Editing a minibinder against the ECF sigma-24 subunit of RNA polymerase

Target, the RNA polymerase sigma-24 subunit (ECF subfamily): MVYDSCVAQETSWDADEALTAVYTAHYTSLVRLGALLLRDTGAAEEIVQDAFVAMHARWHRLRDPHKALAYLRTAVVNRCRSRQRHLVVVDKHLPRSLPDEPSAEQAVLRTVETDRVIEAMRTLPERQRTVMVLRYYGDLSEAEIADTMGISRGSVKSHAARASKSLRQVLERNV

Starting binder: MSEEEEDELWDYILRYIFNLGEEDPEEIFSPKEMERLREYAKKLGASSVEELLEKVRRKYLGIR

Predicted starting complex, target first:
């Protein structure tokens, strides 16, 4: 059944155009967010790509780059945390496709891997790193972090204080 | 500056550098926090918050 009812509808943004704009503006920062959580930049890139597919499918509800970015950050954090909980010893015979030589995408990944803030974060124990990511990238309160991690608010404060001190020492040393 | 002020400033610096300067400071910091940053800028000899944050970028993020 075909109706000529679309003539009066003109409010839709092209989801492909929105995807391209948000991807161009935020892909690297979203991979950086995932890499902070996972310590595996390739896995972070896969999760970010999956998040963009999900955002594209939901564009009709979002229709706002700020809502799309918030959706993407949440999706990346949640997918990374889920992957962390289910990490197992990786079989050394993984059938992974590895790049034979650097590409534009590999160049971006190497820039993220050498980012001084990311490297400094990787020196932290896992709970300290997770607290800092949830606080500064996730914009969660101490109470929300405590609920998310299943630890006390006092432990969140202690992890944050230690992480903050360690980051200052590491980042000032490399200057 | 007091130890409490140094800790507060470090928290602001962390909030800024984790965003890699992708957002304007006013989008990161509330008006009250921006007033605090102006006070810290004065204490550190910077003429503005923008000058303070430029120094932060150079010190902790390189040339950005």
């Amino acid at each position: 059944m075909v109706y000529d009812s679309c003539v009066a509808q003109e409010t839709s943004w092209d989801a492909d155009e929105a995807l391209t704009a948000v991807y161009t503006a935020h892909y690297t920062s979203l991979v950086r967010l995932g890499a902070l959580l996972l310590r595996d930049t390739g896995a972070a890139e896969e999760i970010v790509q999956d998040a963009f597919v999900a955002m594209h499918a939901r564009w009709h509800r979002l229709r706002d780059p700020h809502k799309a970015l918030a959706y993407l950050r949440t999706a990346v954090v949640n997918r990374c945390r889920s992957r962390q909980r289910h990490l197992v010893v990786v079989d050394k015979h993984l059938p992974r496709s590895l790049p034979d030589e650097p590409s534009a995408e590999q160049a971006v990944l190497r820039t993220v891997e050498t980012d001084r803030v990311i490297e400094a974060m990787r020196t932290l124990p896992e709970r300290q790193r997770t607290v800092m990511v949830l606080r500064y990238y996730g914009d969660l309160s101490e109470a929300e972090i405590a609920d998310t991690m299943g630890i006390s608010r006092g432990s969140v404060k202690s992890h944050a204080a230690r992480a903050s001190k360690s980051l200052r020492q590491v980042l000032e040393r490399n200057v | 500056m007091s130890e409490e002020e140094e800790d507060e400033l470090w928290d602001y610096i962390l909030r800024y550098i984790f965003n890699l300067g992708e957002e304007d400071p006013e989008e990161i910091f509330s008006p009250k926090e921006m007033e605090r940053l102006r006070e810290y800028a004065k204490k550190l000899g910077a003429s503005s918050v923008e000058e303070l944050l430029e120094k932060v970028r150079r010190k902790y993020l390189g040339i950005r």

All structures and outcomes below were predicted by computation, and none was measured in the laboratory.

1. The first round tried W10Q+G62W. Binder Trp10, in helix 1, had hydrogen-bonded to target Ser164 and packed against it, Leu167 and Arg168, while binder Gly62 had grazed target Arg116. With these edits included, the binder was predicted to fall far short of the start, which remained the working design. No reliable pose emerged. Losing the broad indole ring was a plausible cause, though neither edit was tried alone.

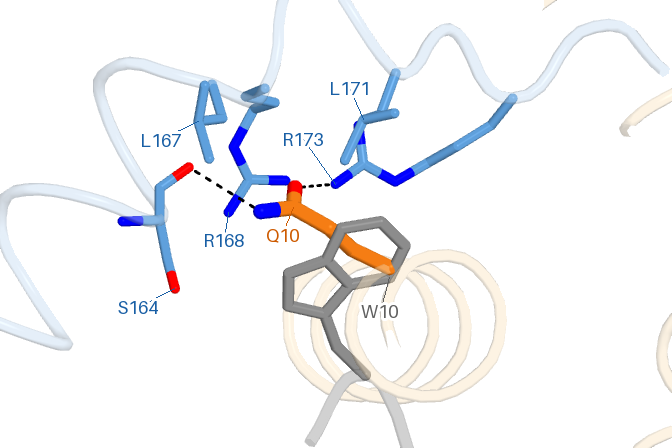
W10Q beside target Ser164, Leu167 and Arg168, with the old side chain gray, the new one orange and target residues blue. Here and below, any dashes link polar atoms that lie close in one sampled model; the text counts only contacts that most of the models share.

2. Next came R15D+F18Y. Binder Arg15 had rested on target Tyr136, and binder Phe18 among target Val117, Met121, Tyr136, Tyr137 and Leu167. Against the target, this form was modelled as performing far worse than the working design. It could not be placed with confidence. Either a carboxylate or a hydroxyl might have been costly near that nonpolar patch.

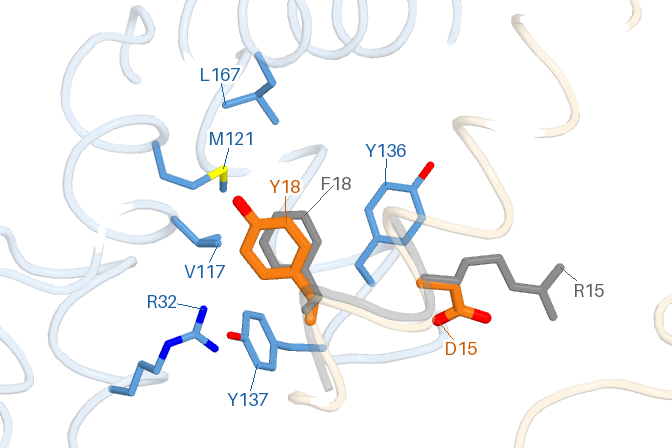
R15D+F18Y laid onto the earlier pose, with target Val117, Met121, Tyr136 and Tyr137.

3. F18L+L20I changed the same phenylalanine and the binder's loop residue Leu20, which had no steady partner. Predictions suggested the pair might leave the binder about as potent as the working design, and it was not kept. In a shifted pose, Leu18 retained target Met121 and Tyr136, and the Ile20 backbone hydrogen-bonded to target Arg73. Gains and losses may have cancelled.

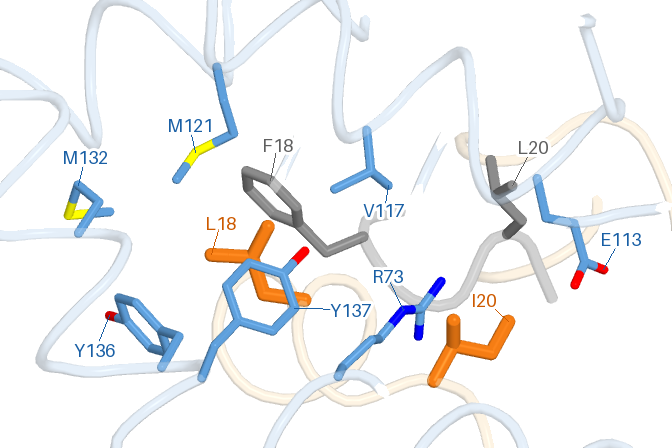
F18L+L20I with target Arg73, Glu113, Met121 and Tyr136.

4. W10Y+E22S replaced the tryptophan bonded to target Ser164 and a loop glutamate that had brushed target Ser29. The result was a looser predicted binder than the working design. No dependable pose was found, but tyrosine may have been unable to reproduce the indole's shape and hydrogen bonding.

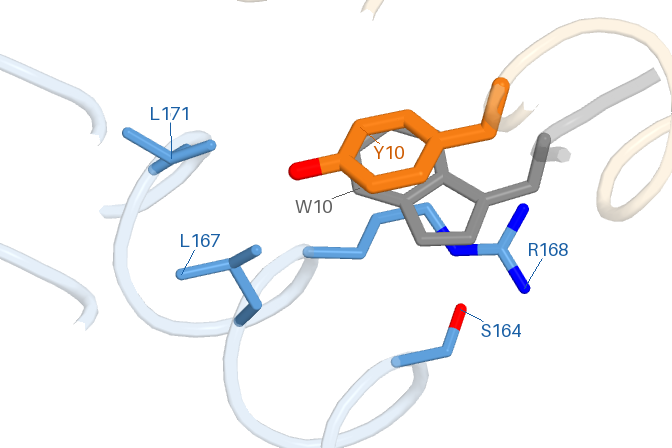
W10Y near target Ser164, Leu167 and Arg168.

5. L20I+E22L altered two binder loop residues that had offered little beyond Glu22's light touch on target Ser29. The binder was now expected to bind more readily and became the working design. Ile20 packed against target Glu113, and Leu22 against target Thr28, Ser29 and Arg32. Binder Arg57 and Leu61 also engaged Glu113. The loop probably benefited from covering the carbon portions of these polar side chains.

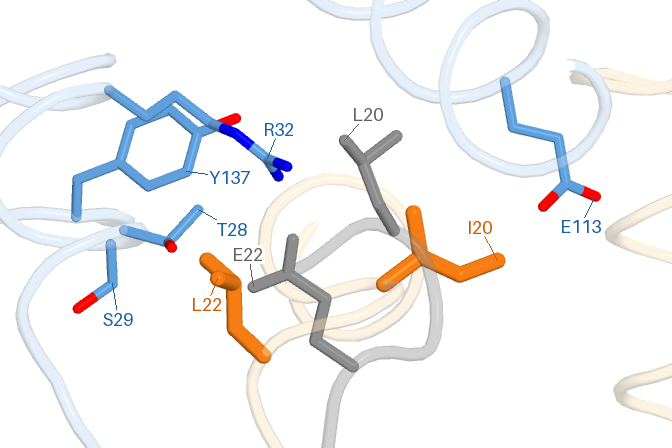
L20I+E22L with target Thr28, Ser29, Arg32 and Glu113, the old binder laid onto the new pose.

6. I20Q put an amide where isoleucine had lain against target Glu113. As long as it carried this edit, the binder was predicted to underperform the working design. Gln20 only skimmed target Thr114, suggesting that a branched hydrocarbon seated the loop better than a flexible polar chain.

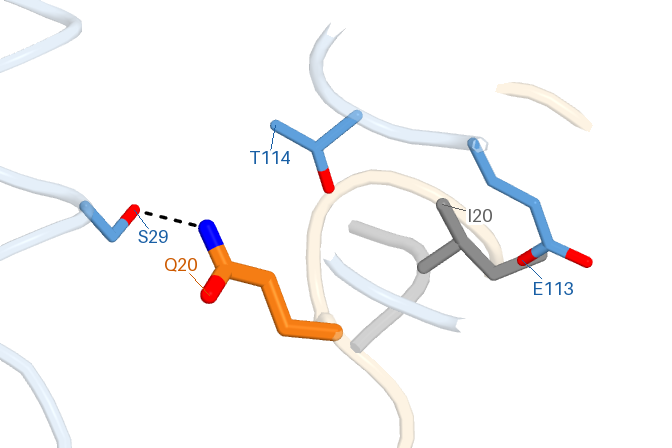
I20Q near target Ser29, Glu113 and Thr114.

7. K59N+L61Q edited binder helix 3, where Lys59 had barely reached target Leu171 and Glu172, and Leu61 had leaned on target Glu113. This form's computed performance was worse than the working design's. The pose moved, and Asn59 hydrogen-bonded to target Arg116, but Gln61 made only glancing contacts and binder Arg57 lost its salt bridge to Glu113. The new bonds apparently did not compensate.

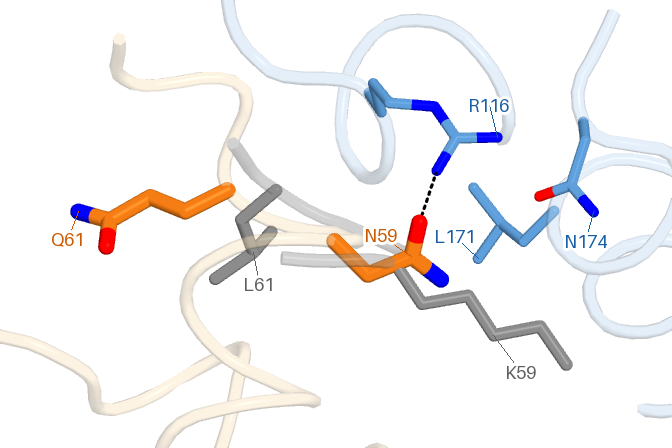
K59N+L61Q with target Arg116, Leu171 and Asn174, the old binder laid onto the new pose.

8. L22G removed the side chain covering target Thr28, Ser29 and Arg32. Modelling suggested this might render the binder less potent than the working design. Gly22 held no steady contact, and the binder's salt bridges to target Arg73 and Glu113 disappeared. The leucine probably both supplied packing and steadied the loop.

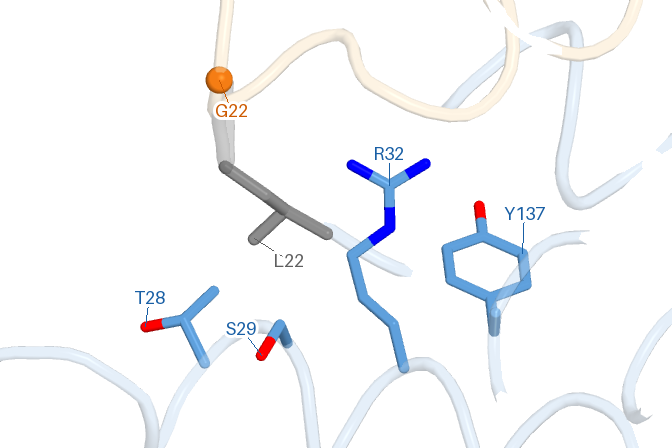
L22G beside target Thr28, Ser29 and Arg32.

9. R57H+L61Y replaced two binder partners of target Glu113, one salt-bridged and one packed against it. The variant was predicted to bind more loosely than the working design. In an altered pose, His57 had no lasting partner and Tyr61 lay against target Asp115. Histidine, shorter and mostly neutral, was probably a poor substitute for arginine.

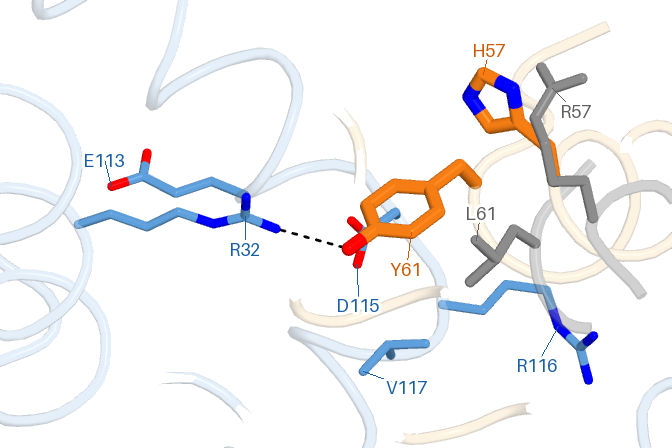
R57H+L61Y with target Glu113, Asp115 and Arg116.

10. D11E+E23K changed two binder acids. Asp11 had formed a salt bridge with target Arg135 and a hydrogen bond with target Tyr136, while Glu23 had paired with target Arg73. The binder now bound more readily in the predictions, and both edits were carried forward. Glu11 kept the same interactions, and binder Leu22 gained target Tyr137, but Lys23 sat near the like charge of Arg73. These contacts did not clearly explain the gain.

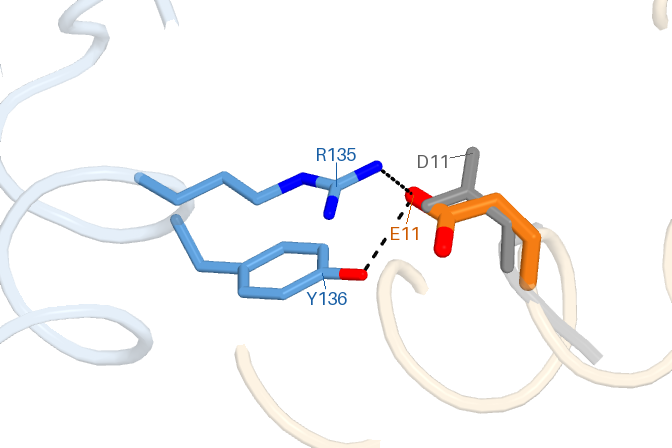
D11E beside target Arg135 and Tyr136.

11. L22Q+L61F exchanged two binder leucines. Leu22 had covered target Thr28, Ser29, Arg32 and Tyr137, and Leu61 had met target Glu113 and Arg116. With this pair included, the binder was expected to trail the working design by a wide margin. Phe61 kept its partners and added target Val117, whereas Gln22 merely grazed Arg32, making lost loop packing the likelier cause.

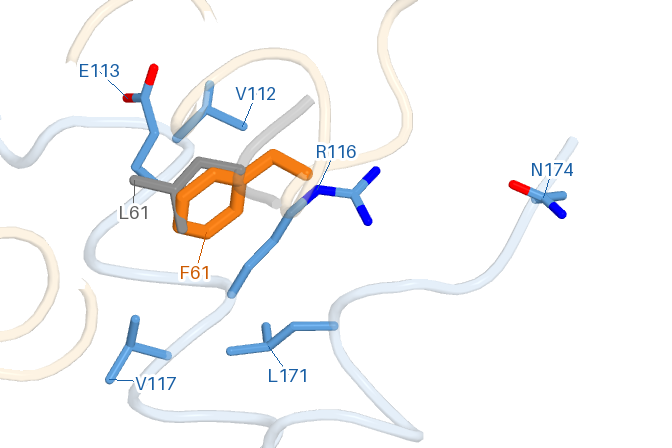
L61F near target Glu113, Arg116 and Val117.

12. L14H placed an imidazole where binder Leu14 had packed against target Ser164 and Leu167. This form was predicted to perform far worse than the working design. His14 touched target Tyr136 and Ser164, but binder Trp10 lost its hydrogen bonds to Ser164. The polar ring likely disturbed this neighbour, one helical turn away.

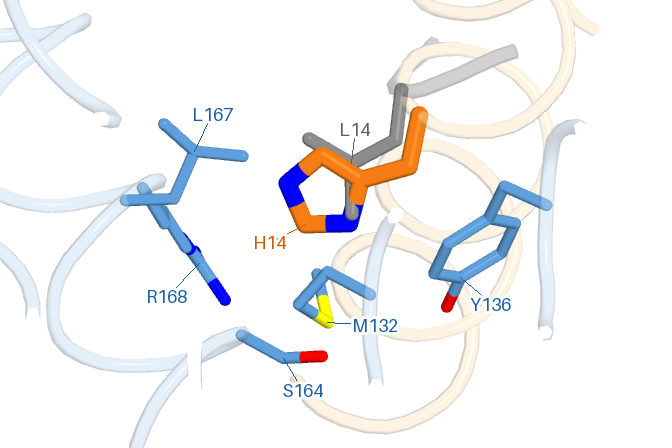
L14H among target Tyr136, Ser164 and Leu167.

13. R57K+G62S changed the arginine paired with target Glu113 and a glycine with no steady contact. Calculations indicated that the edits might lower potency relative to the working design. Lys57 scarcely reached Glu113, and Ser62 only brushed target Asn174. Positive charge alone seemed insufficient without arginine's reach, though the serine could also have constrained its loop.

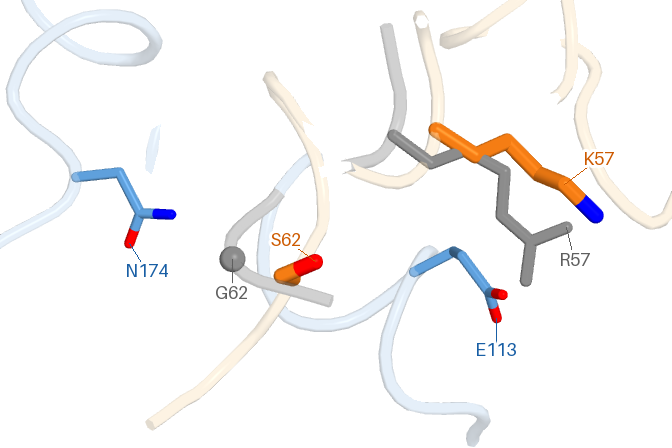
R57K+G62S with target Glu113 and Asn174.

14. R15W+L61H came next. Binder Arg15 had lain on target Tyr136, and binder Leu61 on target Glu113 and Arg116. The outcome was a looser modelled binder than the working design. Trp15 still met Tyr136, while His61 hydrogen-bonded to target Asp115 instead of its former partners. Binder Leu14 left target Ser164 and Leu167, which may have outweighed the new bond.

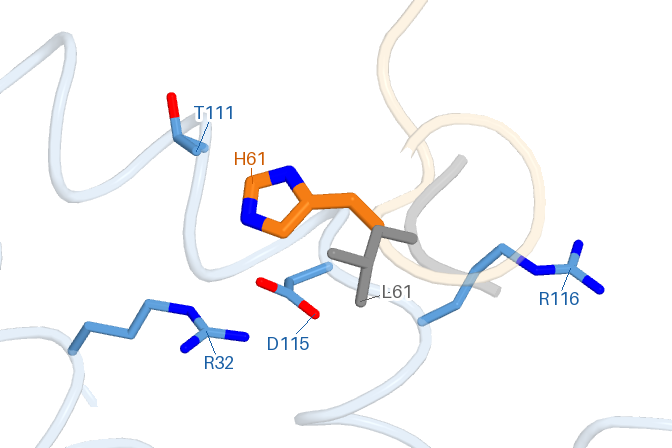
L61H with target Asp115 and Arg116, the old binder laid onto the new pose.

15. I17V trimmed one carbon from a binder side chain resting on target Val117. The binder was now predicted to bind less readily than the working design. Val17 kept that contact and gained a backbone hydrogen bond to target Arg32, but the pose shifted and binder Leu14 lost packing. Isoleucine's extra bulk may have helped position the helix.

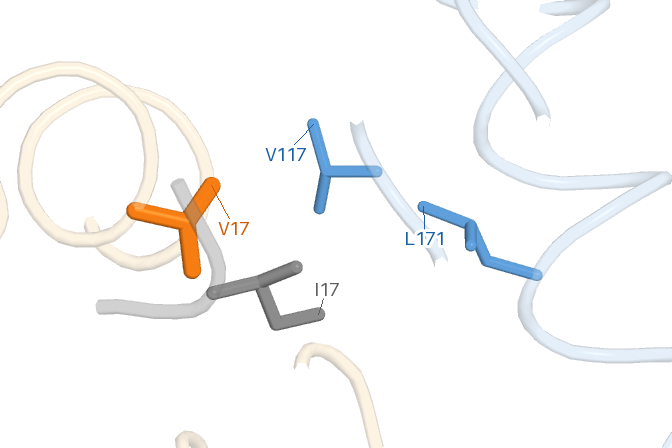
I17V beside target Val117 and Leu171.

16. E11F+K59N replaced the glutamate bonded to target Arg135 and Tyr136, and the lysine skirting target Leu171 and Glu172. Carrying both edits, the binder was computed to fall far behind the working design. Phe11 packed against Tyr136 but could form neither polar bond, and Asn59 touched the target only lightly. The missing salt bridge may have mattered, but either edit could have been responsible.

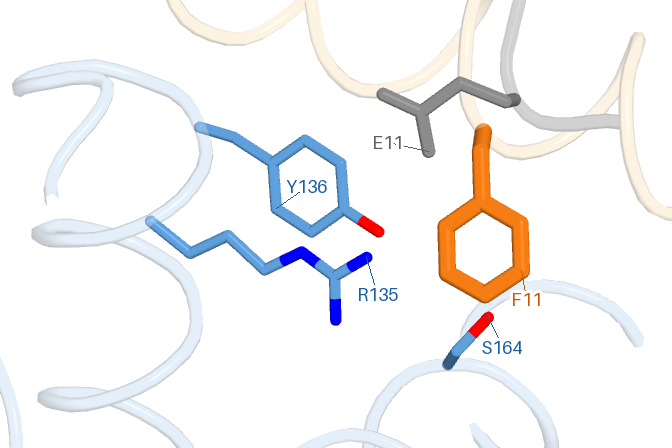
E11F near target Arg135, Tyr136 and Ser164.

17. K59L changed only that lysine at the fringe of target Leu171 and Glu172. Against the target, this form was predicted to fare far worse than the working design. The Leu59 backbone hydrogen-bonded to target Arg116 in a shifted pose, and binder Leu14 left target Ser164 and Leu167. Lysine's faint contacts did not explain so large a drop, so its role may have been indirect.

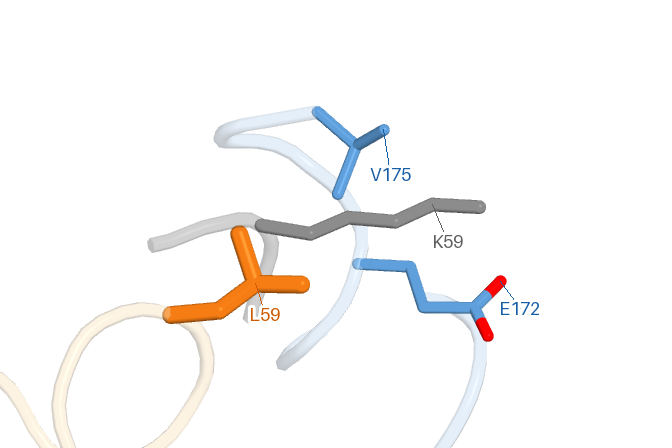
K59L with target Glu172 and Val175.

18. F18L was tried alone. Binder Phe18 had packed among target Val117, Met121, Met132, Tyr136, Tyr137 and Leu167. Predictions suggested the edit might make the binder more potent than the working design, and it was kept. Leu18 retained Met121, Tyr136 and backbone hydrogen bonds to target Arg32 and Tyr137, while binder Ile17 gained target Leu171. The smaller residue perhaps let the helix settle, a benefit that may have depended on edits absent in round 3.

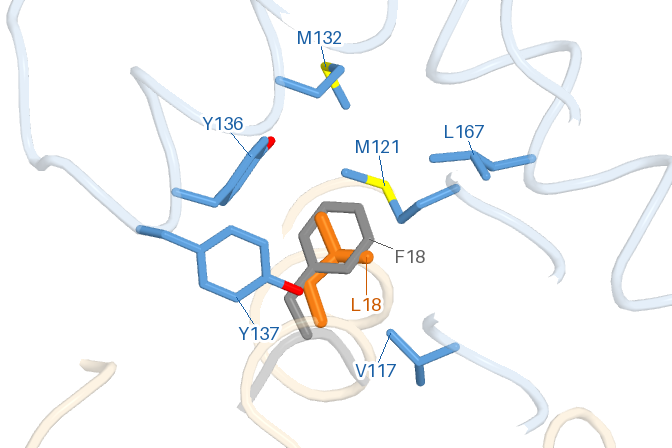
F18L among target Val117, Met121, Tyr136 and Tyr137.

19. I20M+E39R followed. Binder Ile20 had packed against target Glu113, its backbone bonded to target Arg32, while Glu39 in binder helix 2 had no steady contact. The resulting binder was predicted to be far looser than the working design. Met20 only grazed Arg32, Arg39 found no partner, and binder Leu22 lost target Thr28 and Arg32. Unbranched methionine may have unsettled the loop, although the charge reversal could have contributed.

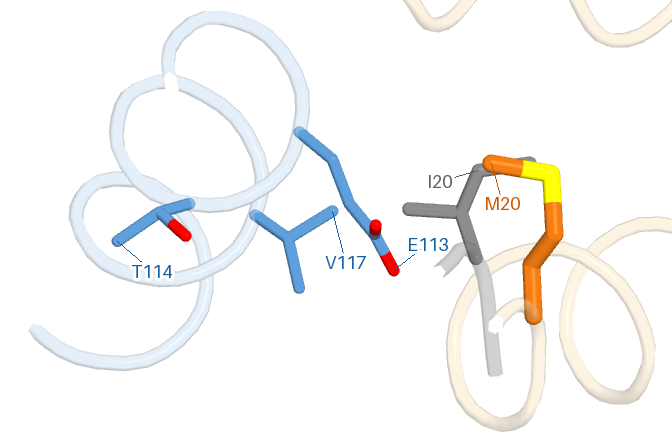
I20M near target Glu113, Thr114 and Val117.

The best design came from round 18, carried D11E+F18L+L20I+E22L+E23K, and was predicted to bind far better than the start, with a confidently modelled interface.

Final binder: MSEEEEDELWEYILRYILNIGLKDPEEIFSPKEMERLREYAKKLGASSVEELLEKVRRKYLGIR

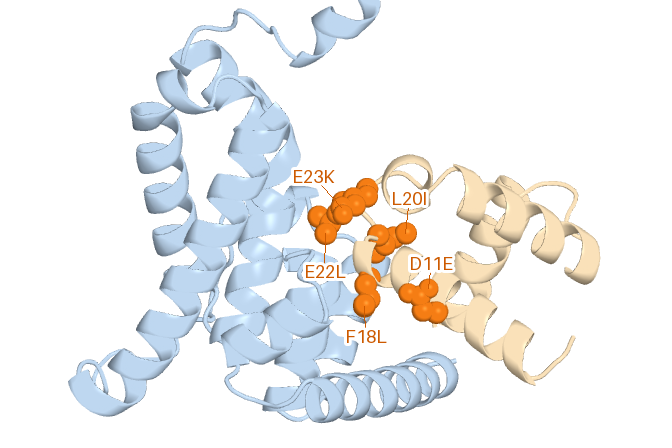
The whole final complex, with the target pale blue, the binder pale orange and side chains that differ from the start as orange spheres.

For this target, the predictions favored a largely nonpolar face on binder helix 1. It comprised Trp10 hydrogen-bonded to target Ser164, Leu14 against target Ser164 and Leu167, Ile17 against target Leu171, and Leu18 against target Met121 and Tyr136. An acid at binder position 11 and Arg15 were retained alongside. In the following loop, they favored branched hydrocarbons, with Ile20 on target Glu113 and Leu22 across target Thr28, Ser29, Arg32 and Tyr137. In helix 3, they favored keeping Lys59, along with Arg57 and Leu61 on target Glu113, though those two were only changed in paired edits. Binder Tyr60, never edited, lay against target Leu171 and Glu172.

The predictions disfavored polar replacements at binder positions 14 and 20, smaller side chains at 17 and 22, and both variants lacking Trp10. Extra contacts were no guarantee of progress: a salt bridge from binder Asp7 to target Arg168 appeared repeatedly in poorer designs, whereas Leu18 improved predicted binding while touching less of the target than phenylalanine had.